The target is a Uma2 family endonuclease from Caldilineaceae: MHSPEVATPVWRIATLFPYQGAWSEQEYLALETNRRVEFDDGFVEVHDVPTDQHQAIILYLSIALNRFALQIGGVVRTAGLRLRLWDRKYREPDIVLLRDRDSNLRQENFWDGADLAIEIVSQSLEDRVRDLVTKRTEYERVGIQEYWIVDPEQETVTVLSLSGDVYTEQGLFGRGDVVASLLLPELALPVAEILDAN

The starting design is a 90-residue minibinder: GPNSPERRALEAEMQALIKEAHAIFQAMLFVLDAIDDVEAQLRAGNGENREELEAELAELQEEFAELEEQMAEVAGQMDGVQAKLDALDQ

Computed backbone of the complex, before any changes:
């Protein structure tokens, strides 16, 4: 029996459902929880509660990005909003942004895409592979213009930008740098302020 | 055949079990959210109500274990139905 202080791993919950692949999209969308829940063709993934540091970084970025988005007529949403990538495939990125608040990509219960997605990477190997490899490929496939990977352990922010149909590394920014974005060219976020958000 | 009354009955039984599994899973998520909340209160607290919160956490963990047992029972029933369906597909 696991101790009370041990967070329930995503895979433990996912493996308790005996016939993974049997979830309908409607059943997934009807799930009620405070946890991030993602969906892949009948498979449900339930994620751990984010750390205090992770939440602080989300709050900092959300405030900075929302301030900027309001000036350009955009919209920002944080974790809890579902992003439908394709039929029967949903993610909940830590932060998403659309440059146009009136975009037809916005639905009441999910968005059908985003101009920017941001993930703050946690320490587990599975989370790192998901964010660095799996989600990179998925977001590239659907055409999300920029994907930012914030890595508190490596103390980096990677900005990936679509060039045609593939992501290229627009920048790899460390603690002494200011994040630069082709999508949001007037945005200037010192990496140290992101990493040291409190 | 693929539309036989026997197959349709087994498929209906499987669908009922899937619905039951989904309900148990939703209940597990509610209990997990409650566990998350109690654990957050333990981290933020100054020691006040620690014993009460720890007792609540233990009760929630027992509820989660009971749901795990229910899910295991449904899984066993689903395995049985699947075996019968597989036999029809030979």
């Amino acid at each position: 029996m696991h101790s009370p202080e041990v967070a329930t791993p995503v895979w433990r919950i996912a493996t308790l459902f005996p016939y993974q692949g049997a979830w309908s999209e409607q059943e997934y969308l009807a799930l009620e929880t405070n946890r991030r829940v993602e969906f892949d063709d009948g498979f449900v993934e339930v994620h751990d509660v984010p750390t205090d540091q992770h939440q602080a970084i989300i709050l900092y970025l959300s405030i900075a990005l929302n301030r900027f988005a309001l000036q350009i007529g955009g919209v920002v949403r944080t974790a809890g909003l579902r992003l439908r990538l394709w039929d029967r495939k949903y993610r909940e990125p830590d932060i998403v942004l659309l440059r146009d608040r009136d975009s037809n990509l916005r639905q009441e219960n999910f968005w059908d895409g985003a101009d920017l997605a941001i993930e703050i990477v946690s320490q587990s190997l599975e989370d790192r592979v998901r964010d660095l490899v799996t989600k990179r490929t998925e977001y590239e496939r659907v055409g999300i213009q920029e994907y930012w990977i914030v890595d508190p352990e490596q103390e980096t922010v990677t900005v990936l930008s679509l060039s045609g149909d593939v992501y290229t590394e627009q920048g790899l920014f460390g603690r002494g740098d200011v994040v630069a974005s082709l999508l949001l060219p007037e945005l200037a976020l010192p990496v140290a302020e992101i990493l040291d958000a409190n | 055949g693929p539309n036989s009354p026997e197959r349709r009955a087994l498929e209906a039984e499987m669908q009922a079990l899937i619905k039951e599994a989904h309900a148990i899973f939703q209940a597990m998520l509610f209990v997990l959210d409650a566990i998350d909340d109690v654990e957050a209160q333990l981290r933020a607290g100054n020691g006040e109500n620690r014993e009460e919160l720890e007792a609540e956490l233990a009760e929630l963990q027992e509820e989660f274990a009971e749901l795990e047992e229910q899910m295991a029972e449904v899984a066993g029933q689903m395995d049985g139905v699947q075996a019968k369906l597989d036999a029809l597909d030979q």

The site is mostly loops. The binder's first helix lies across target F17, W23, L31 and V46 and reaches the polar stretch from E32 to R35, while its second helix meets target L16 to Y19. Below, a letter with a number always names a target residue, and binder residues go by position. All structures and binding changes come from a predictive model, not from measurement. Each variant is compared with the working design, the best so far.

## Positions 30 and 64

This variant has F to L at position 30, which rests on target E32, and F to M at position 64, which has no steady contact. What is the predicted effect on binding?

Negligible, most likely. The leucine only grazes E32, and the methionine brushes target I13. Neither aromatic ring seems essential, and the working design stays.

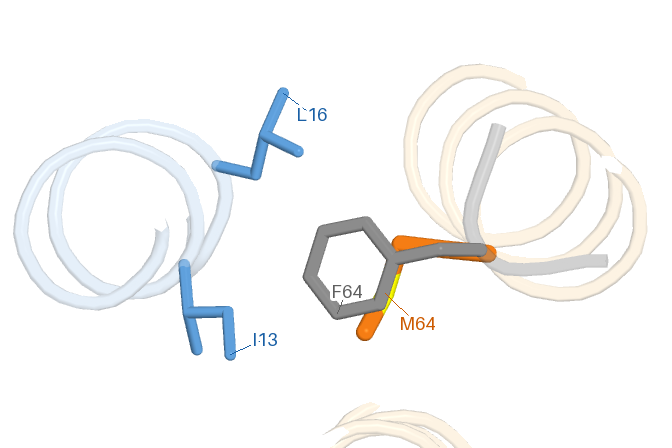
F to M at position 64 near target I13 and L16, with the old side chain gray, the new one orange and target residues blue. The close-ups each come from a single predicted structure, whose polar contacts are dashed; the text counts only contacts that most of the models share.

## Positions 29 and 82

Next come L to M at position 29, which packs against target L31, T33 and V46, and Q to Y at position 82, which has no steady contact. True or false: this variant is predicted to outperform the working design.

False, it would underperform. The methionine trades L31 for R35, the tyrosine reaches Y19, and position 18 loses A22. Leucine's branched tip may fit this patch better than a flexible methionine.

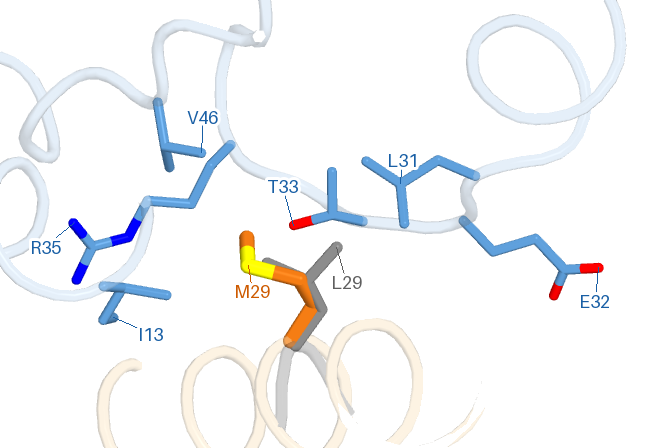
L to M at position 29 among target L31, T33, R35 and V46.

## Positions 29 and 36

Take L to Y at position 29, with D to L at position 36, where aspartate forms a salt bridge with target R35 and touches V49. Should we expect a gain in binding?

No, a large loss is predicted, and the model cannot place the binder reliably. Tyrosine may crowd the space beside L31 and V46, and leucine cannot pair with arginine's charge.

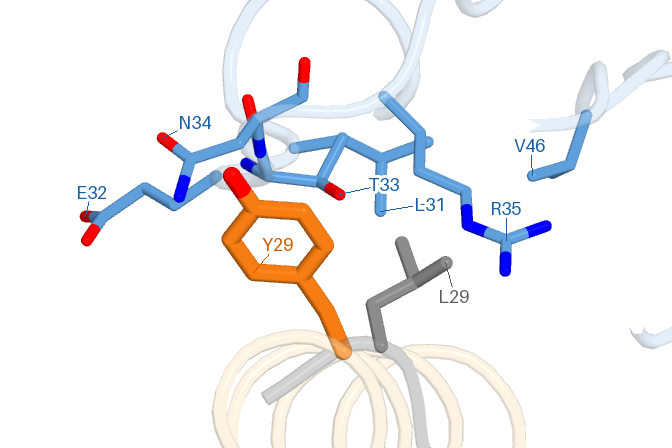
L to Y at position 29, laid onto the earlier pose near target L31, T33 and V46.

## Positions 32 and 36

Here L to F at position 32, which touches target I13 and R35, joins D to S at position 36, the partner of R35. How does modelled binding respond?

Very negatively, with no dependable pose. Adding bulk beside R35 while removing its countercharge could explain this, though either edit might suffice.

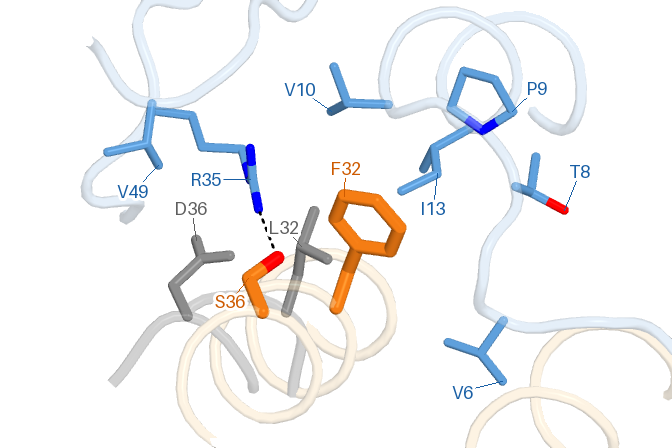
L to F at position 32 and D to S at position 36 near target I13, R35 and V49.

## Positions 29 and 61

The edits are L to E at position 29, against target L31, T33 and V46, and Q to M at position 61, which skims S3. True or false: predicted binding improves.

False, it falls sharply, and the binder's placement becomes uncertain. Burying a charge against nonpolar side chains is costly, so the glutamate is the likelier cause.

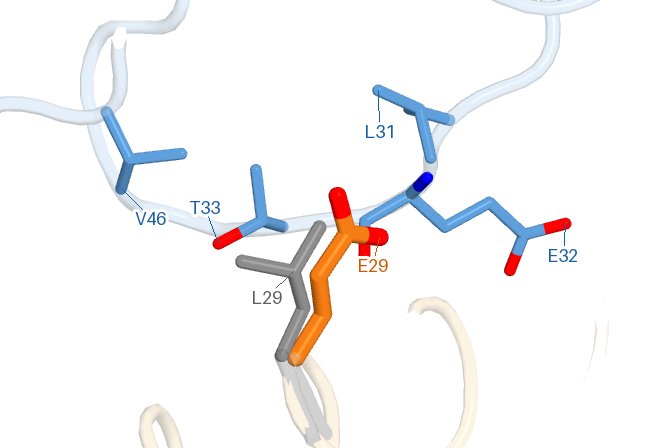
L to E at position 29, laid onto the earlier pose near target L31, T33 and V46.

## Positions 57 and 64

Consider L to F at position 57 and F to M at position 64, both in the second helix and neither in steady contact with the target. Is a gain in binding predicted?

No, the result is about neutral. Neither new residue engages the target, and these positions appear to tolerate hydrophobic swaps. The starting design remains the working design.

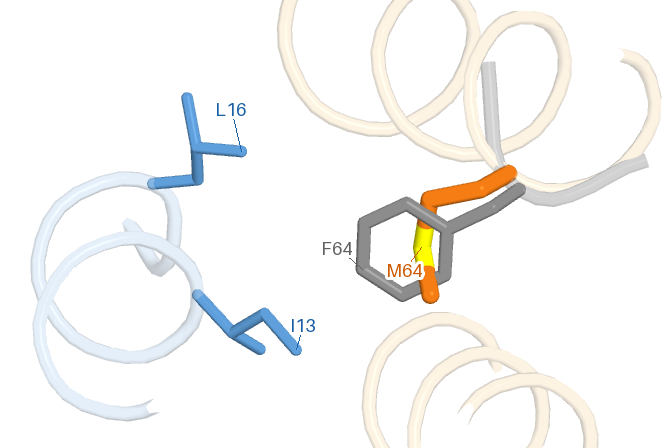
F to M at position 64 near target I13 and L16.

## Positions 29 and 61 again

Now try L to I at position 29, on target L31, T33 and V46, with Q to R at position 61, which lightly touches S3. What impact should we expect?

A strongly negative one, with no trustworthy pose. Isoleucine matches leucine's size but branches nearer the backbone, so shape may matter here. The arginine could also contribute.

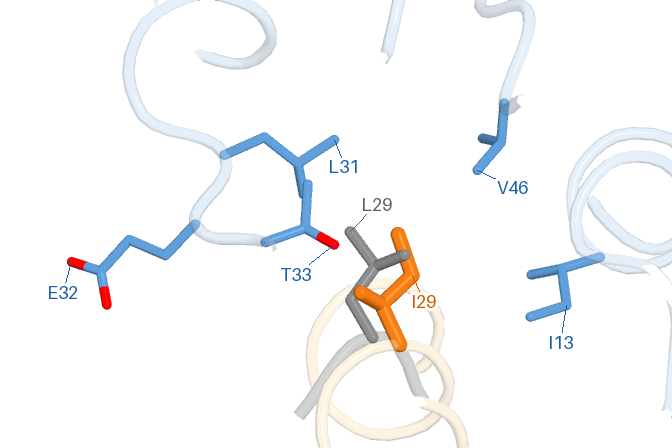
L to I at position 29 among target L31, T33 and V46.

## Positions 25 and 71

This variant has F to V at position 25, whose ring contacts target I13, W23, L31, V44 and V46, and M to Q at position 71, which lies on F17 and P18. True or false: the model favors it over the working design.

True, and both edits are carried forward. The valine keeps only W23, and the glutamine just brushes F17. The contacts alone do not explain the gain, but a smaller side chain at position 25 may let the helix settle more comfortably.

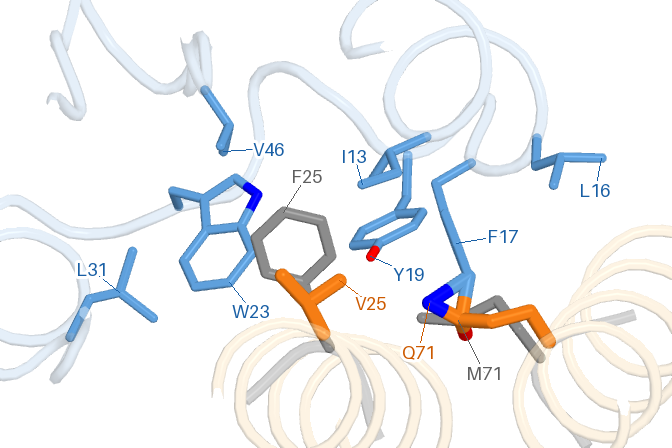
F to V at position 25 and M to Q at position 71 near target F17, W23, L31 and V46.

## Positions 21 and 32

Next are A to I at position 21, which touches target F17, and L to N at position 32, now resting on R35. Does this count as a predicted gain?

No, it is a heavy loss, and the pose is unresolved. Isoleucine may be too bulky beside F17, while asparagine gives up nonpolar surface and is a poorer helix former.

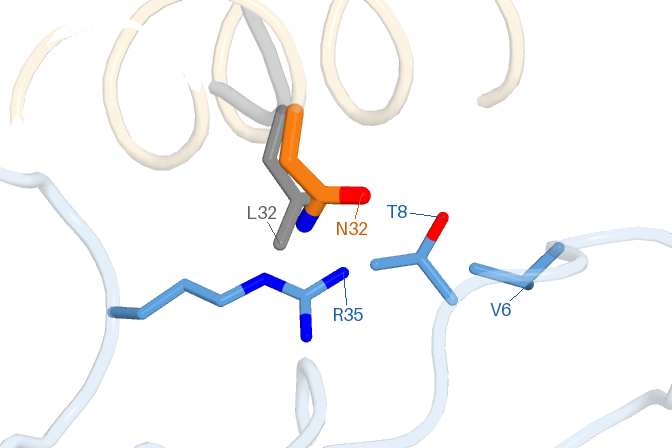
L to N at position 32, laid onto the earlier pose near target V6, T8 and R35.

## Positions 18 and 29

Take I to V at position 18, against target Y19 and A22, and L to A at position 29, against L31, T33 and V46. How would you describe the computed effect?

Strongly negative, and no reliable pose emerges. Both edits shorten hydrophobic side chains, and alanine in particular probably leaves a gap over V46.

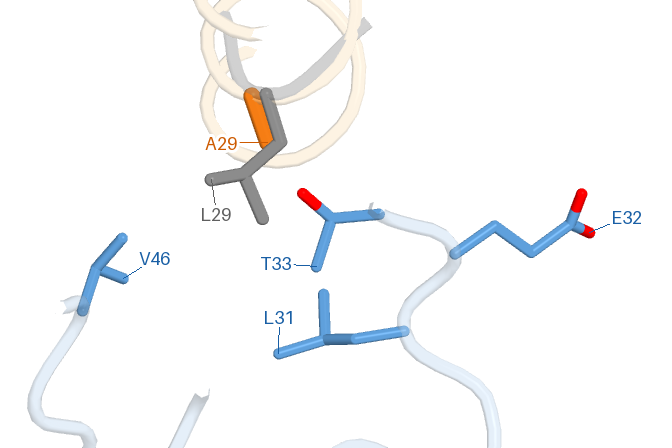
L to A at position 29, laid onto the earlier pose near target L31, T33 and V46.

## Positions 20 and 21

Here E to Q at position 20, which has no steady contact, accompanies A to S at position 21, on target F17. True or false: this variant is expected to beat the working design.

True, and both edits join the working design. The glutamine stays clear of the target, and the serine barely reaches P18. These contacts offer no explanation, and neither edit can be credited alone.

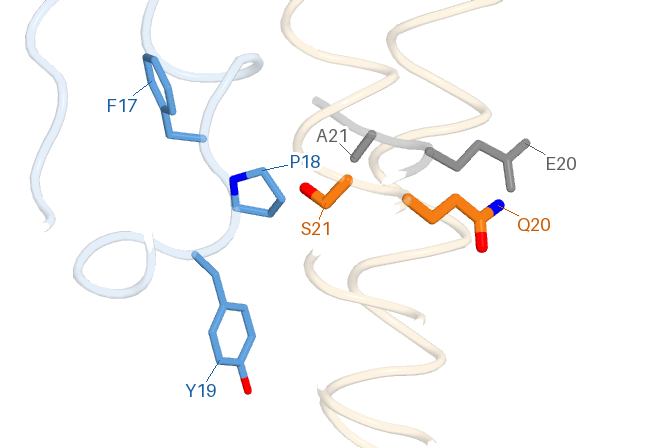
E to Q at position 20 and A to S at position 21 near target F17, P18 and Y19.

## Positions 25 and 28

The edits are V to W at position 25, now against target F17 and W23, and M to Y at position 28, against L16. Should we predict a gain?

No, predicted binding drops steeply, and the model finds no convincing placement. Large rings on neighboring helical turns probably overfill this part of the interface.

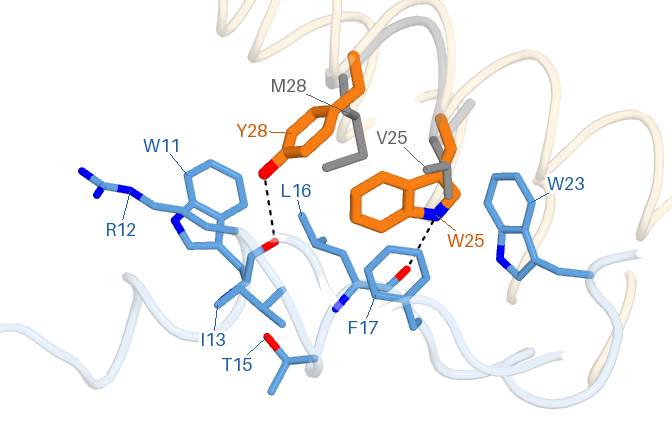
V to W at position 25 and M to Y at position 28 near target L16, F17 and W23.

## Positions 25 and 36

Consider V to T at position 25, on target F17 and W23, with D to N at position 36, which pairs with R35 and touches V49. What is the expected impact?

Negative, most likely. The threonine keeps valine's contacts and adds a hydrogen bond to the backbone of L16, but the asparagine only grazes R35 and V49. Both edits preserve shape, so the lost salt bridge or a hydroxyl among aromatic rings is the likely cost.

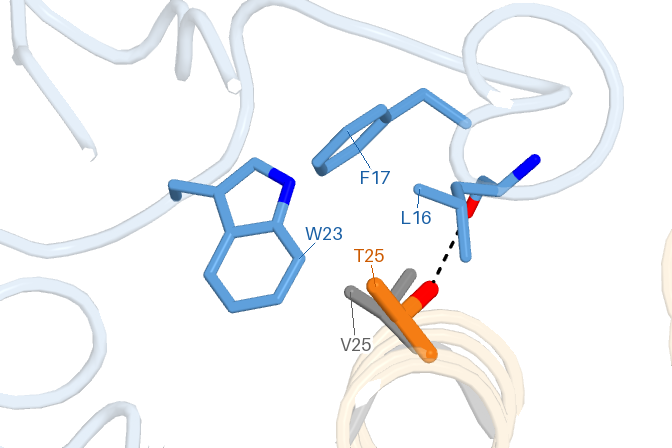
V to T at position 25 beside target L16, F17 and W23.

## Positions 18 and 57

Now try I to K at position 18, which sits on target A22, and L to Q at position 57, away from the target. True or false: modelled binding improves.

False, it is far weaker. Neither new residue holds a contact. Position 22 loses its hydrogen bond to W23, though the backbone at position 75 gains one to Y19. Lysine may loosen this end of the interface, and glutamine could disturb the binder's own packing.

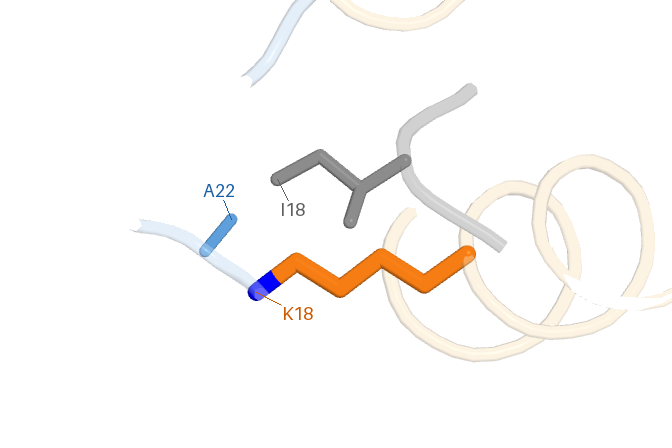
I to K at position 18 near target A22.

## Positions 25 and 33

This variant has V to F at position 25, on target F17 and W23, and D to E at position 33, which hydrogen-bonds to T33 and the backbone of N34. Is it a predicted gain?

No, it is a large loss. The ring reaches I13, L31, V44 and V46 again, but the pose shifts and position 68 loses its hydrogen bond to T15. The glutamate touches N34 without either of aspartate's bonds, probably because it is too long.

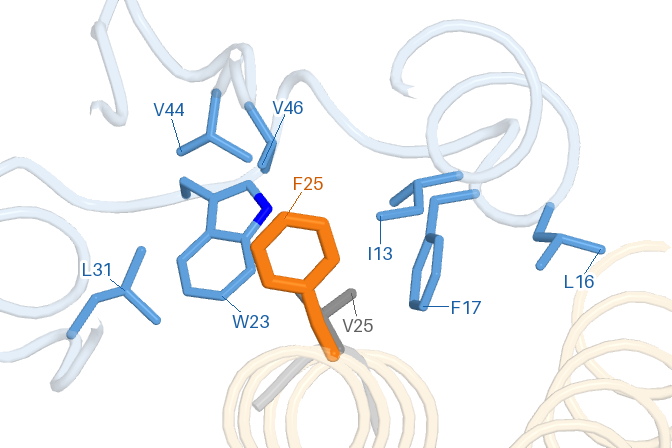
V to F at position 25 among target I13, F17, W23, L31, V44 and V46.

## Positions 25 and 61

Take V to F at position 25 again, on target F17 and W23, this time with Q to R at position 61, currently without steady contact. What does the model predict?

Weaker binding. The arginine touches E5, and the ring makes the same broad contacts. Again the pose shifts, with position 68 losing its bond to T15 and position 71 leaving P18. The repetition suggests that phenylalanine displaces the binder, and the milder loss hints that aspartate at position 33 matters.

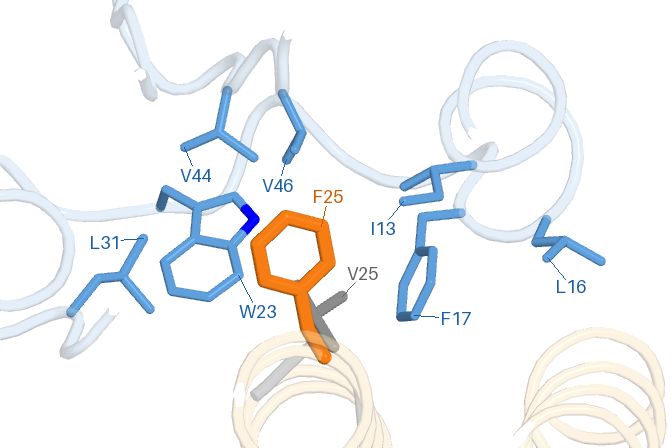
V to F at position 25 near target L16, F17, W23 and V46.

## Positions 61 and 75

Here Q to V at position 61, off the target, comes with A to V at position 75, on target P18. True or false: this variant is predicted to come out ahead.

False, it falls behind. Position 61 stays out of contact, position 75 adds Y19, and position 26 loses L31. The contacts say little about why, although valine is less suited to a helix than either residue it replaces.

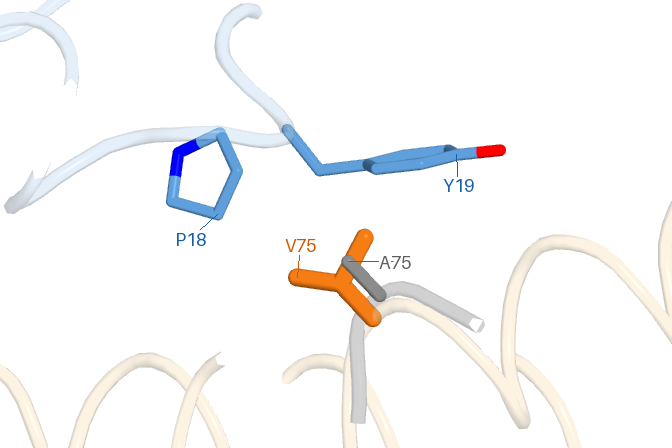
A to V at position 75 beside target P18 and Y19.

## The resulting design

The best design carries E to Q at position 20, A to S at position 21, F to V at position 25 and M to Q at position 71. It is predicted to bind far better than the start, with a confidently modelled interface: GPNSPERRALEAEMQALIKQSHAIVQAMLFVLDAIDDVEAQLRAGNGENREELEAELAELQEEFAELEEQQAEVAGQMDGVQAKLDALDQ

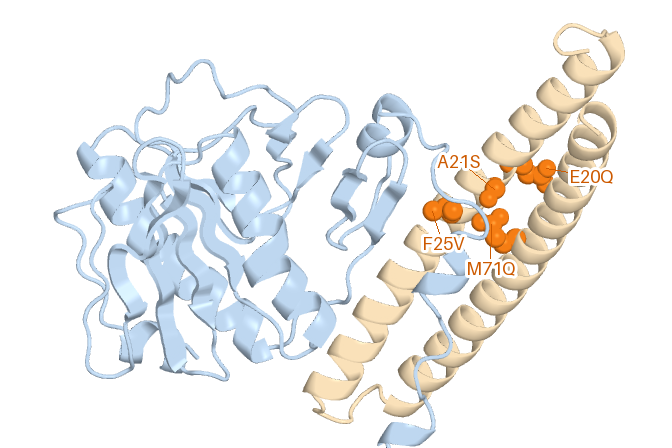
The final complex, with the target pale blue, the binder pale orange and the changed side chains as orange spheres.

Because the edits come in pairs, each preference is an inference. The predictions favor a compact nonpolar residue at position 25, against target F17 and W23, even though phenylalanine touches more. They favor leucine at position 29, over T33 and V46, where every replacement appears in a weaker variant. Isoleucine at position 18 covers A22, methionine at 28 and leucine at 32 lie on L16, and alanine at 75 and methionine at 78 meet P18 and Y19.

Polar contacts surround this packing. The predictions favor aspartate at position 33 for T33 and N34, and aspartate at 36 for R35. In the best design, histidine at 22 bonds to W23 and E27, glutamate at 68 to T15, and glutamines at 26 and 71 to the backbones of E32 and L16.

Positions 30 and 64 appear tolerant. The predictions argue against large rings at positions 25, 28, 29 and 32, charge at 18 or 29, and lengthening or neutralizing the aspartates at 33 and 36.